The target is a bacterial antitoxin of the HicB family, from a type II toxin-antitoxin system.

Target sequence: MKYKGYQAVFKYDDEAELFHGEVIGTRDVIFFEGTSVEELSKEFRFSIDDYLAMCAERGQEPDKPFSGRIPLRISPEIHRAASAVAKSEGKSLNAWLAETIERAV

Starting binder: NKEEEIARELKKALKEGGLEGRIMSLRELFEYALKYLSEKGFSEFEIKRQAFRLYRKYRKKRRKKKKKKQ

The predicted pose of the binder on its target:
């Protein structure tokens, strides 16, 4: 399920007798639900349009799905160690991290 | 019922925190709701579902207001 560059997954909740959907690949949370696939698709488009409107109202840039930007939080010890390795290789920390991730995938 | 109780407690928490009427993202609402309701015996899933429904109701109501102005 895709709309305006956002991608979502959904599943049926037997107890609630409805579909629950969530956008993937974003830090911001975007949910939607519906009692049929048709309603779910309509609610998905509404939720994306509403998310973009909310961002505009707050003066915020919308979170882009899979933008290639990753918020990273690591321990001070790991930060120091990674920085030292990157410097020994003549690379910025960001460049070293990107190459390391590329090799691991 | 449990759903009504969670919804009531969430509205109360937002009012006490001065957040009623504020433009909040769903992520922000989840963080606040989980902070103040988890110890009351509600599951994270139950809290998030009611927070989402309150958020959606507010956002749809706000959007209807904008359409009438145009």
């Amino acid at each position: 399920m895709k709309y305006k560059g956002y991608q979502a997954v959904f599943k049926y909740d037997d107890e609630a007798e409805l579909f629950h959907g969530e956008v993937i690949g974003t830090r911001d949370v975007i949910f939607f639900e519906g009692t049929s696939v048709e309603e779910l698709s309509k609610e998905f488009r509404f939720s994306i349009d509403d998310y973009l409107a909310m961002c505009a109202e707050r003066g915020q840039e919308p979170d882009k799905p899979f933008s290639g930007r990753i918020p990273l939080r690591i321990s001070p010890e790991i930060h120091r160690a990674a920085s030292a390795v990157a410097k020994s290789e003549g690379k910025s920390l960001n460049a070293w991290l990107a190459e390391t991730i590329e090799r691991a995938v | 019922n449990k759903e009504e109780e969670i919804a009531r407690e969430l509205k109360k928490a937002l009012k006490e925190g001065g957040l009623e009427g504020r433009i909040m993202s769903l992520r922000e609402l989840f963080e606040y709701a989980l902070k103040y309701l988890s110890e009351k015996g509600f599951s994270e899933f139950e809290i998030k579902r009611q927070a989402f429904r309150l958020y959606r109701k507010y956002r749809k109501k706000r959007r209807k207001k904008k359409k009438k102005k145009q």

All structures and outcomes here are computed predictions, not experimental measurements.

If the binder undergoes L14Y, its complex with the target is predicted to form more readily. Neither side chain at this first-helix position holds a steady target contact, so any effect is probably indirect. Elsewhere, binder I23 gains a backbone hydrogen bond to target R58 and binder F45 settles against target H20, while binder F30 loses its packing. This candidate becomes the baseline.

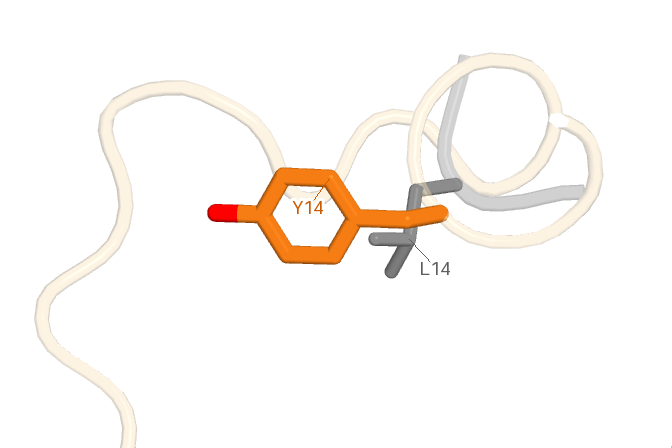
Binder L14Y, with no target residue near enough to draw; close-ups show old side chains in gray, new ones in orange and target residues in blue. These views use one predicted model apiece and draw its polar contacts as dashes; the text counts only contacts that most of the models share.

For I23L, F45L and F52L together, predicted binding deteriorates relative to the baseline. In the binder's loop, L23 still lies against target M54, E57 and R58 but lacks the backbone hydrogen bond. Binder L45 gives up target H20 and F31, while L52 keeps its neighbors. Leucine may cover the target's strands less well than phenylalanine, though no substitution is isolated.

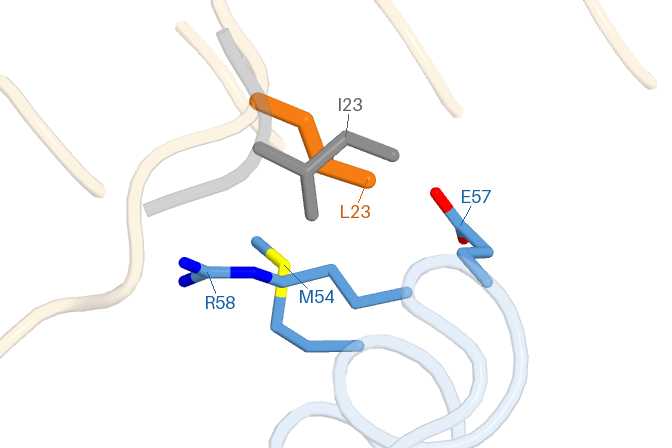
Binder I23L beside target M54, E57 and R58.

Benchmarked against the baseline, the I23N, F30M and R62W candidate ranks far lower for predicted binding. Binder N23 retains only packing on target R58, and binder W62 trades a salt bridge with target E57 for simple contact. Binder M30 reaches target V29 and F31, but that does not offset whatever the combination costs.

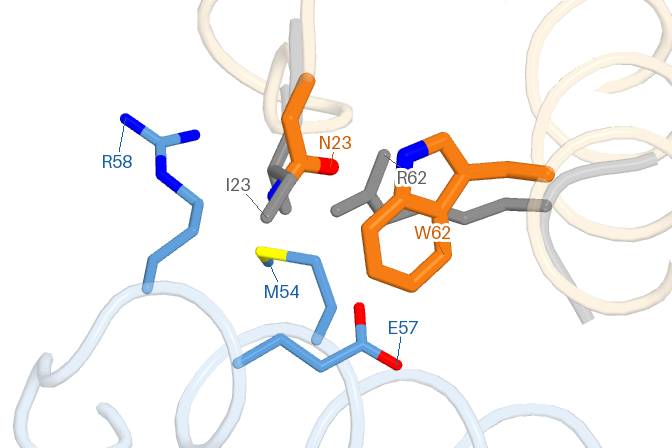
Binder I23N and R62W with target M54, E57 and R58.

After I23N, R27T and R62W, the binder is predicted to bind more tightly. Binder N23 and W62 both hydrogen-bond to target E57, and the backbone bond to target R58 survives. Binder T27 replaces a salt bridge to target D28 with hydrogen bonds to that residue and the backbone of target V29, suggesting that a short polar side chain suits this spot. The previous candidate shares two of these substitutions, so the difference lies in adding T27, keeping F30, or both. All three substitutions carry into the new baseline.

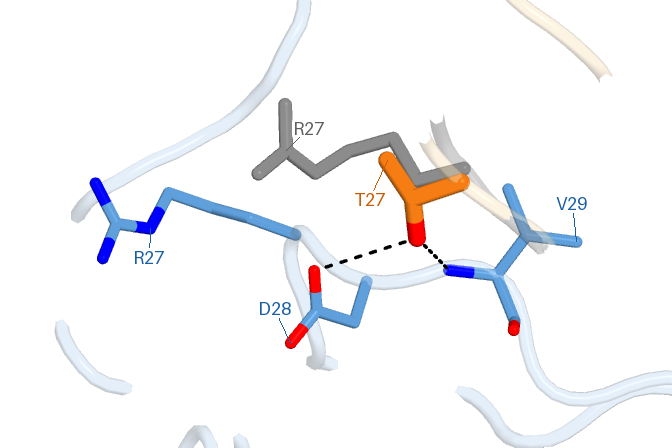
Binder R27T beside target R27, D28 and V29.

The prediction for N23W, T27H and R56Q is much poorer binding. No reliable pose emerges, so new contacts cannot be read. The substitutions replace the binder side chains that hydrogen-bond to target E57 and D28, along with the arginine that engages target E43, F46 and S47.

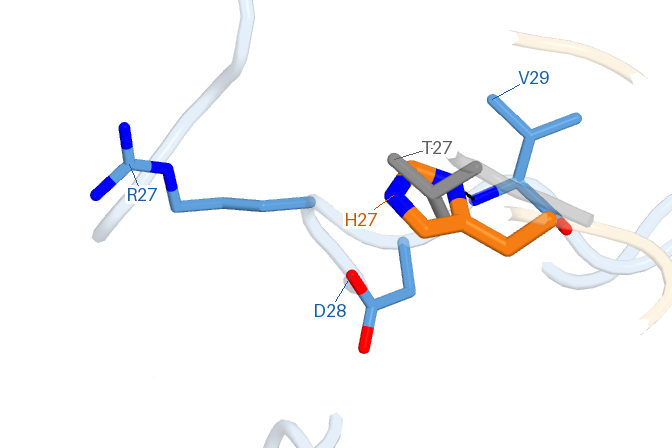
Binder T27H near target R27, D28 and V29.

Relative to the baseline, E28D, F45Q and R49P are predicted to strongly disfavor complex formation. Binder D28 preserves the salt bridge to target R58, but binder Q45 leaves target H20 and F31, and binder P49 cannot pair with target D13 and E33. Proline may also distort the binder's third helix.

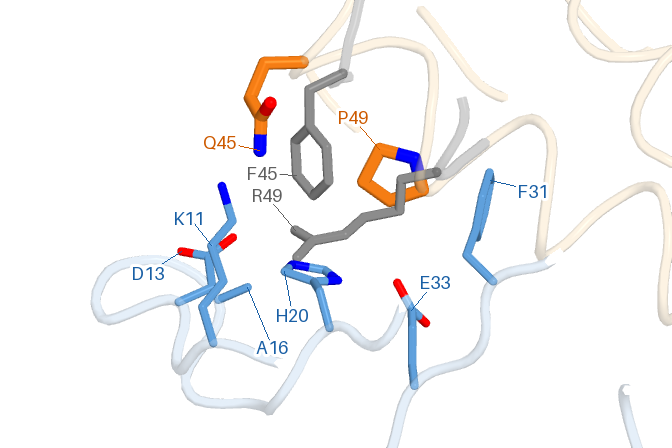
Binder R49P and F45Q facing target K11, D13, A16, H20, F31 and E33.

With N23Y, E28I and F45L, the complex is expected to form far less readily. The binder cannot be placed with confidence. It gives up an amide that bonds to target E57, an acid that pairs with target R58 and a ring that rests on target H20 and F31, and any of these losses could matter.

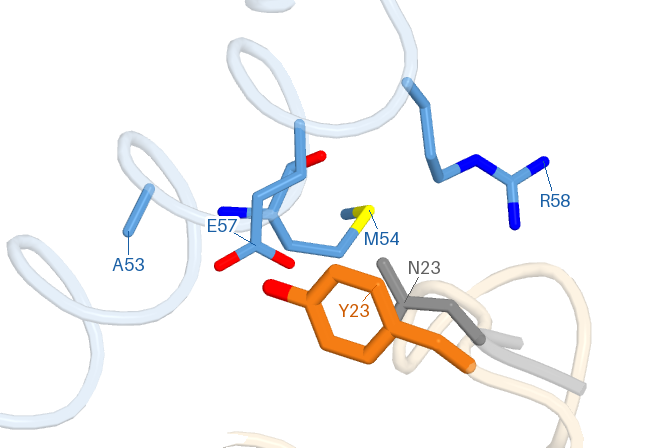
Binder N23Y, laid onto the earlier design's pose, near target A53, M54, E57 and R58.

For F52L alone, modelled binding deteriorates. The leucine touches the same target residues, F31, F32 and E33, but binder F45 loses its contact with target F31. The broad ring at binder position 52 probably fills this surface better and helps seat its neighbors.

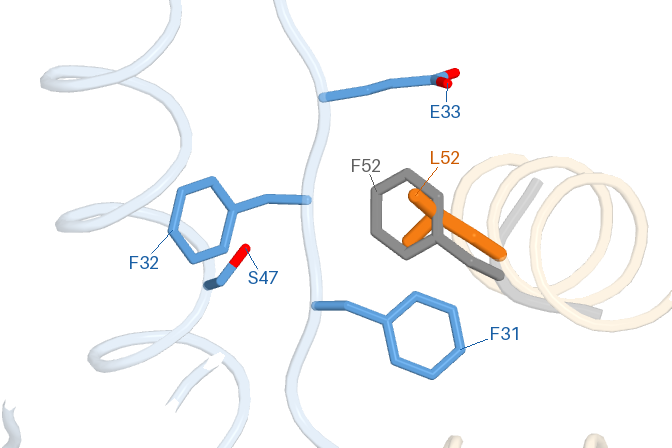
Binder F52L with target F31, F32, E33 and S47.

Compared with the baseline, the F30M candidate ranks lower for predicted binding. Methionine keeps target V29 and adds target F31, yet binder F45 comes away from target H20 and F31. The phenylalanine at binder position 30 may matter more for organizing the binder than for touching the target.

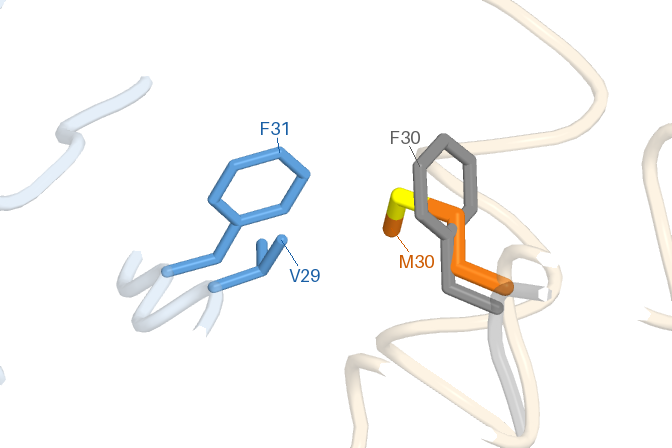
Binder F30M beside target V29 and F31.

After L26V, F45Q and R49K, the binder is predicted to bind more loosely. Binder V26 moves from target V29 to I30 and F31. Binder Q45 finds no steady partner, and binder K49 does not reproduce the arginine's salt bridges to target D13 and E33. The pose shifts, and binder N23 and T27 lose hydrogen bonds to target E57, R58 and D28.

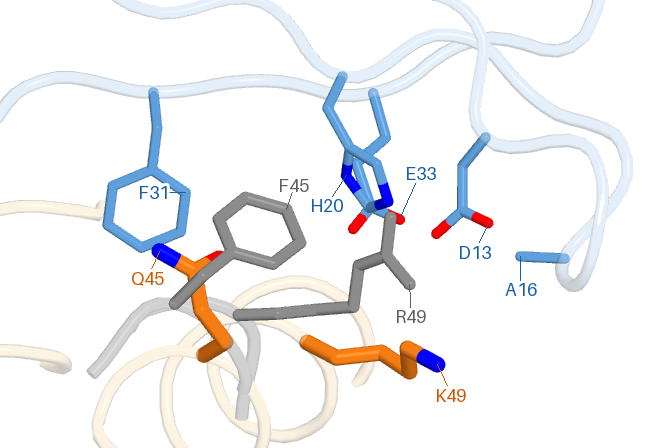
Binder R49K and F45Q with target D13, A16, H20, F31 and E33.

N23F, L26P and E28Q add up to much poorer predicted binding. In a shifted pose, binder F23 lies on target D50, A53 and M54 in place of the old hydrogen bonds, and binder P26 touches target F31. Binder Q28 loses the salt bridge to target R58, while binder E31 comes near the like-charged target D28. The new packing apparently cannot replace the polar pairings.

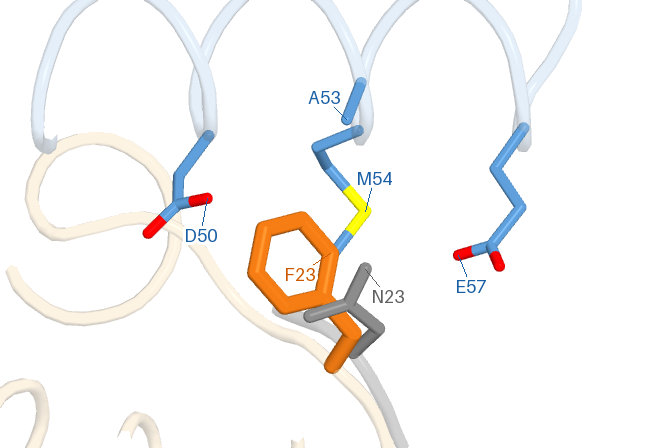
Binder N23F with target D50, A53, M54 and E57, the old binder laid onto the new pose.

In the model, R56D, R63K and K66Y seem to leave complex formation about unchanged. Binder D56 only grazes target F46, but binder K63 takes over the salt bridge to target E43 and the packing on F46. Binder Y66 exchanges a salt bridge with target E57 for contact with target F46 and a hydrogen bond to D49. Gains and losses plausibly cancel, and the baseline stays.

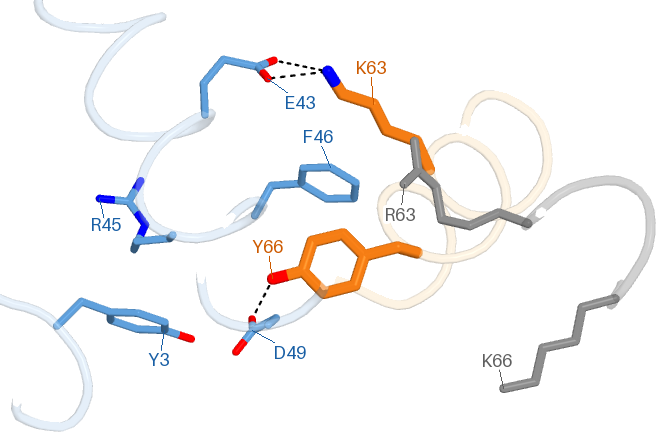
Binder K66Y and R63K with target Y3, E43, R45, F46 and D49, the old binder laid onto the new pose.

If the binder takes E28A, R53E and R63L, the complex is predicted to form much less readily. No dependable pose results. The original side chains form salt bridges with target R58, E33 and D50, respectively, and the new glutamate could also repel target E33.

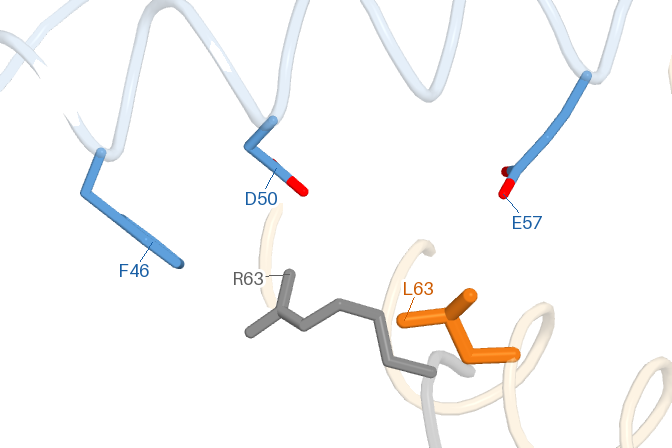
Binder R63L near target F46, D50 and E57.

For T27I, F30L and R49M, computed binding deteriorates sharply, and the binder's placement is again uncertain. Isoleucine lacks the hydroxyl that bonds to target D28, methionine lacks the charge that pairs with target D13 and E33, and leucine removes the ring beside target V29. Their separate costs are unknown.

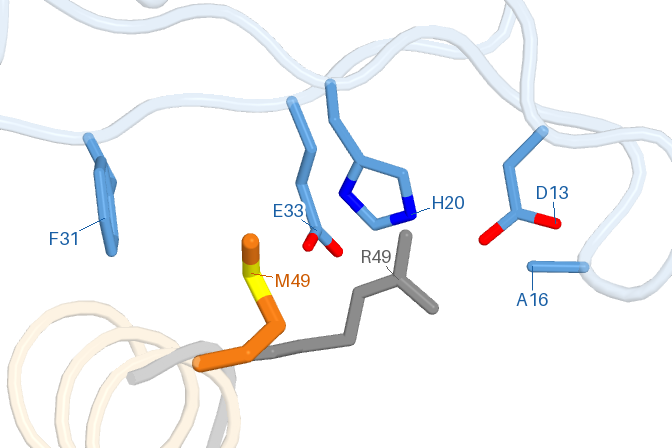
Binder R49M near target D13, A16, H20, F31 and E33.

Set against the baseline, the L26F, F52Q and Y55N candidate ranks far lower for predicted binding. Binder F26 keeps target V29. Binder Q52 gains a hydrogen bond to the backbone of target F31 but stops covering F32 and E33, and binder N55 no longer reaches target D50. Losing two large aromatics from the third helix is a plausible cause.

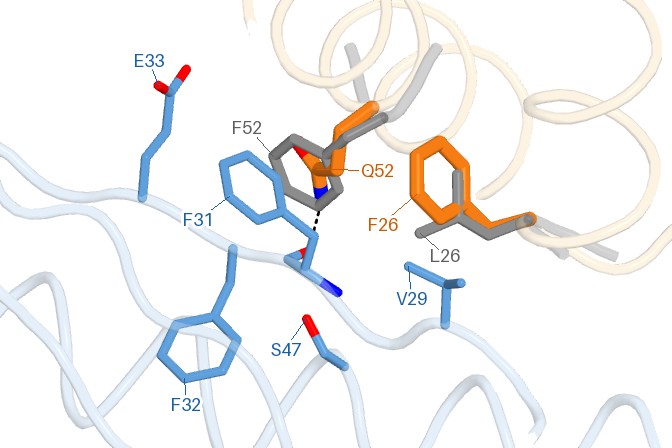
Binder F52Q and L26F with target V29, F31, F32, E33 and S47.

After F30D, E44Y and R56K, the binder is expected to bind far more loosely. Binder D30 hardly reaches target V29, and binder position 44 has no steady partner before or after. Binder K56 keeps the salt bridge to target E43 but loses F46 and S47. Since an earlier combination tolerates losing R56, the charge at position 30 is the likelier culprit.

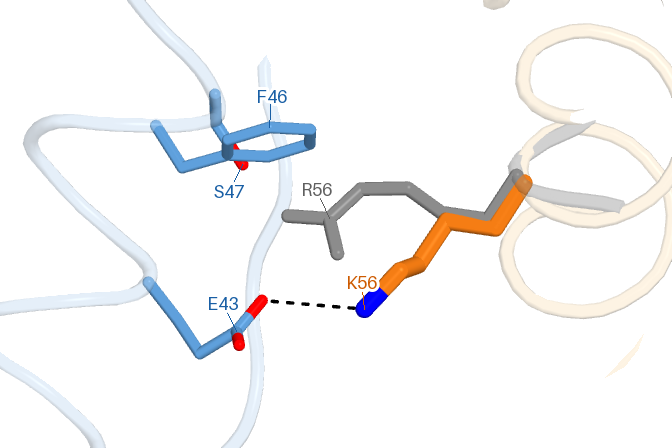
Binder R56K with target E43, F46 and S47.

The net prediction for R49Q, R59K and R63Q is much poorer binding. Binder Q49 holds one hydrogen bond to target E33 in place of salt bridges to D13 and E33. Binder K59 keeps target D50 but loses E57 and M54, and binder Q63 lets go of target D50. These acidic patches seem to favor arginine, whose broad charged tip can span two partners.

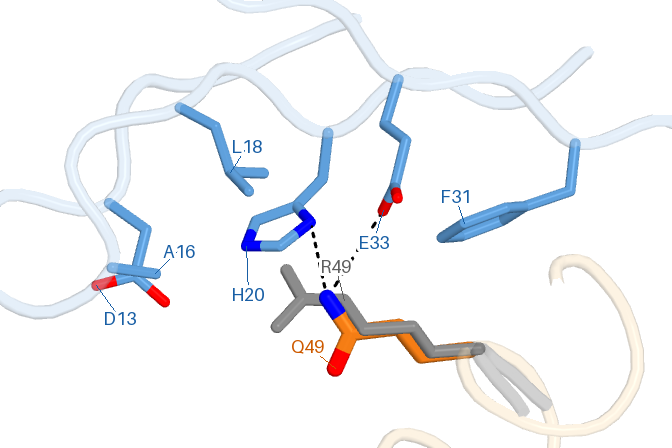
Binder R49Q with target D13, A16, L18, H20, F31 and E33.

Relative to the baseline, F30K is predicted to strongly disfavor complex formation. Lysine still touches target V29, so its own contact does not explain the result, although binder K48 loses target E22 and V29. As with methionine, removing the ring may disturb the binder's internal packing, and a charge may worsen that.

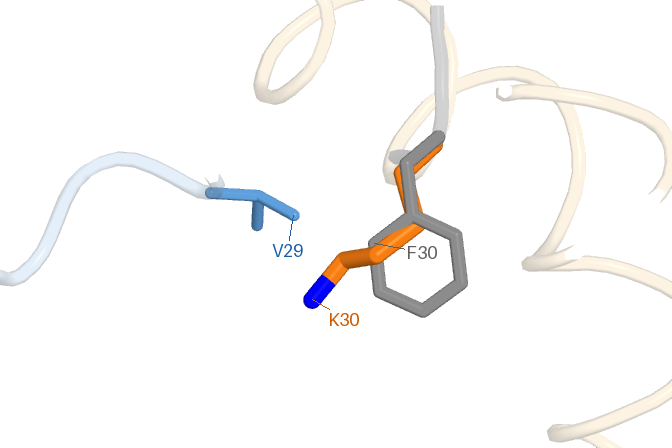
Binder F30K beside target V29.

If the binder undergoes L26Q, K65A and K68A, the complex is expected to form more readily. Binder Q26 keeps target V29, adds packing on target F31 and hydrogen-bonds to its backbone, and binder R49 now also rests on F31. Positions 65 and 68 have no steady target contact before or after. The glutamine offers the clearest explanation, but the alanines could contribute indirectly. This candidate becomes the baseline.

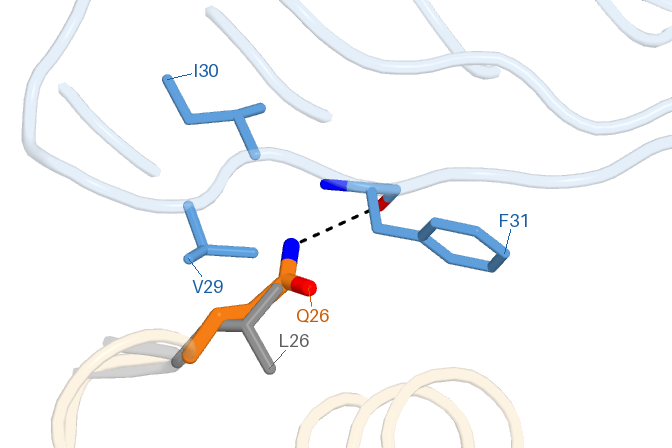
Binder L26Q with target V29, I30 and F31.

The best design overall carries L14Y, I23N, L26Q, R27T, R62W, K65A and K68A. Its predicted binding is far better than the starting binder's, and its interface is modelled with confidence.

Final binder: NKEEEIARELKKAYKEGGLEGRNMSQTELFEYALKYLSEKGFSEFEIKRQAFRLYRKYRKKWRKAKKAKQ

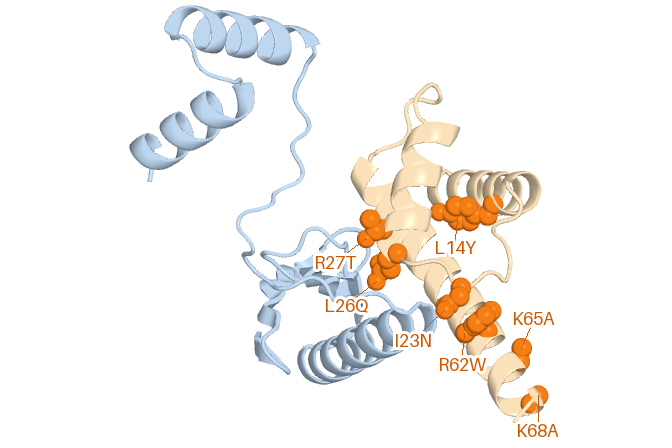
The final complex, with the target in pale blue, the binder in pale orange and side chains that differ from the start as orange spheres.

The predictions favor a binder that combines aromatic packing, precise hydrogen bonds and charge pairing. On the target's strands, they favor phenylalanine at binder 52, over target F31 to E33, and at binder 45, over target H20 and F31. Binder F30 is worth keeping despite having no steady contact in the final complex, and Y14 also appears to help indirectly. Neutral polar side chains suit binder positions 23, 26 and 27: asparagine for target E57, glutamine for the backbone of target F31, and threonine for target D28 and the V29 backbone.

Around these, the preferred design sets binder K48 against target E22, R49 against D13 and E33, R53 against E33, R59 against D50 and E57, and R63 against D50. Binder Y55 also bonds to target D50, and binder E28 pairs with target R58. Binder R56 serves target E43 and F46, though other positions may take over that role.

The predictions argue most directly against leucine at binder 52 and methionine or lysine at 30. On evidence from combined substitutions only, they also disfavor large aromatics at 23, prolines in the contacting helices, smaller side chains at 45, and stripping away the salt bridges to the target's acidic patches.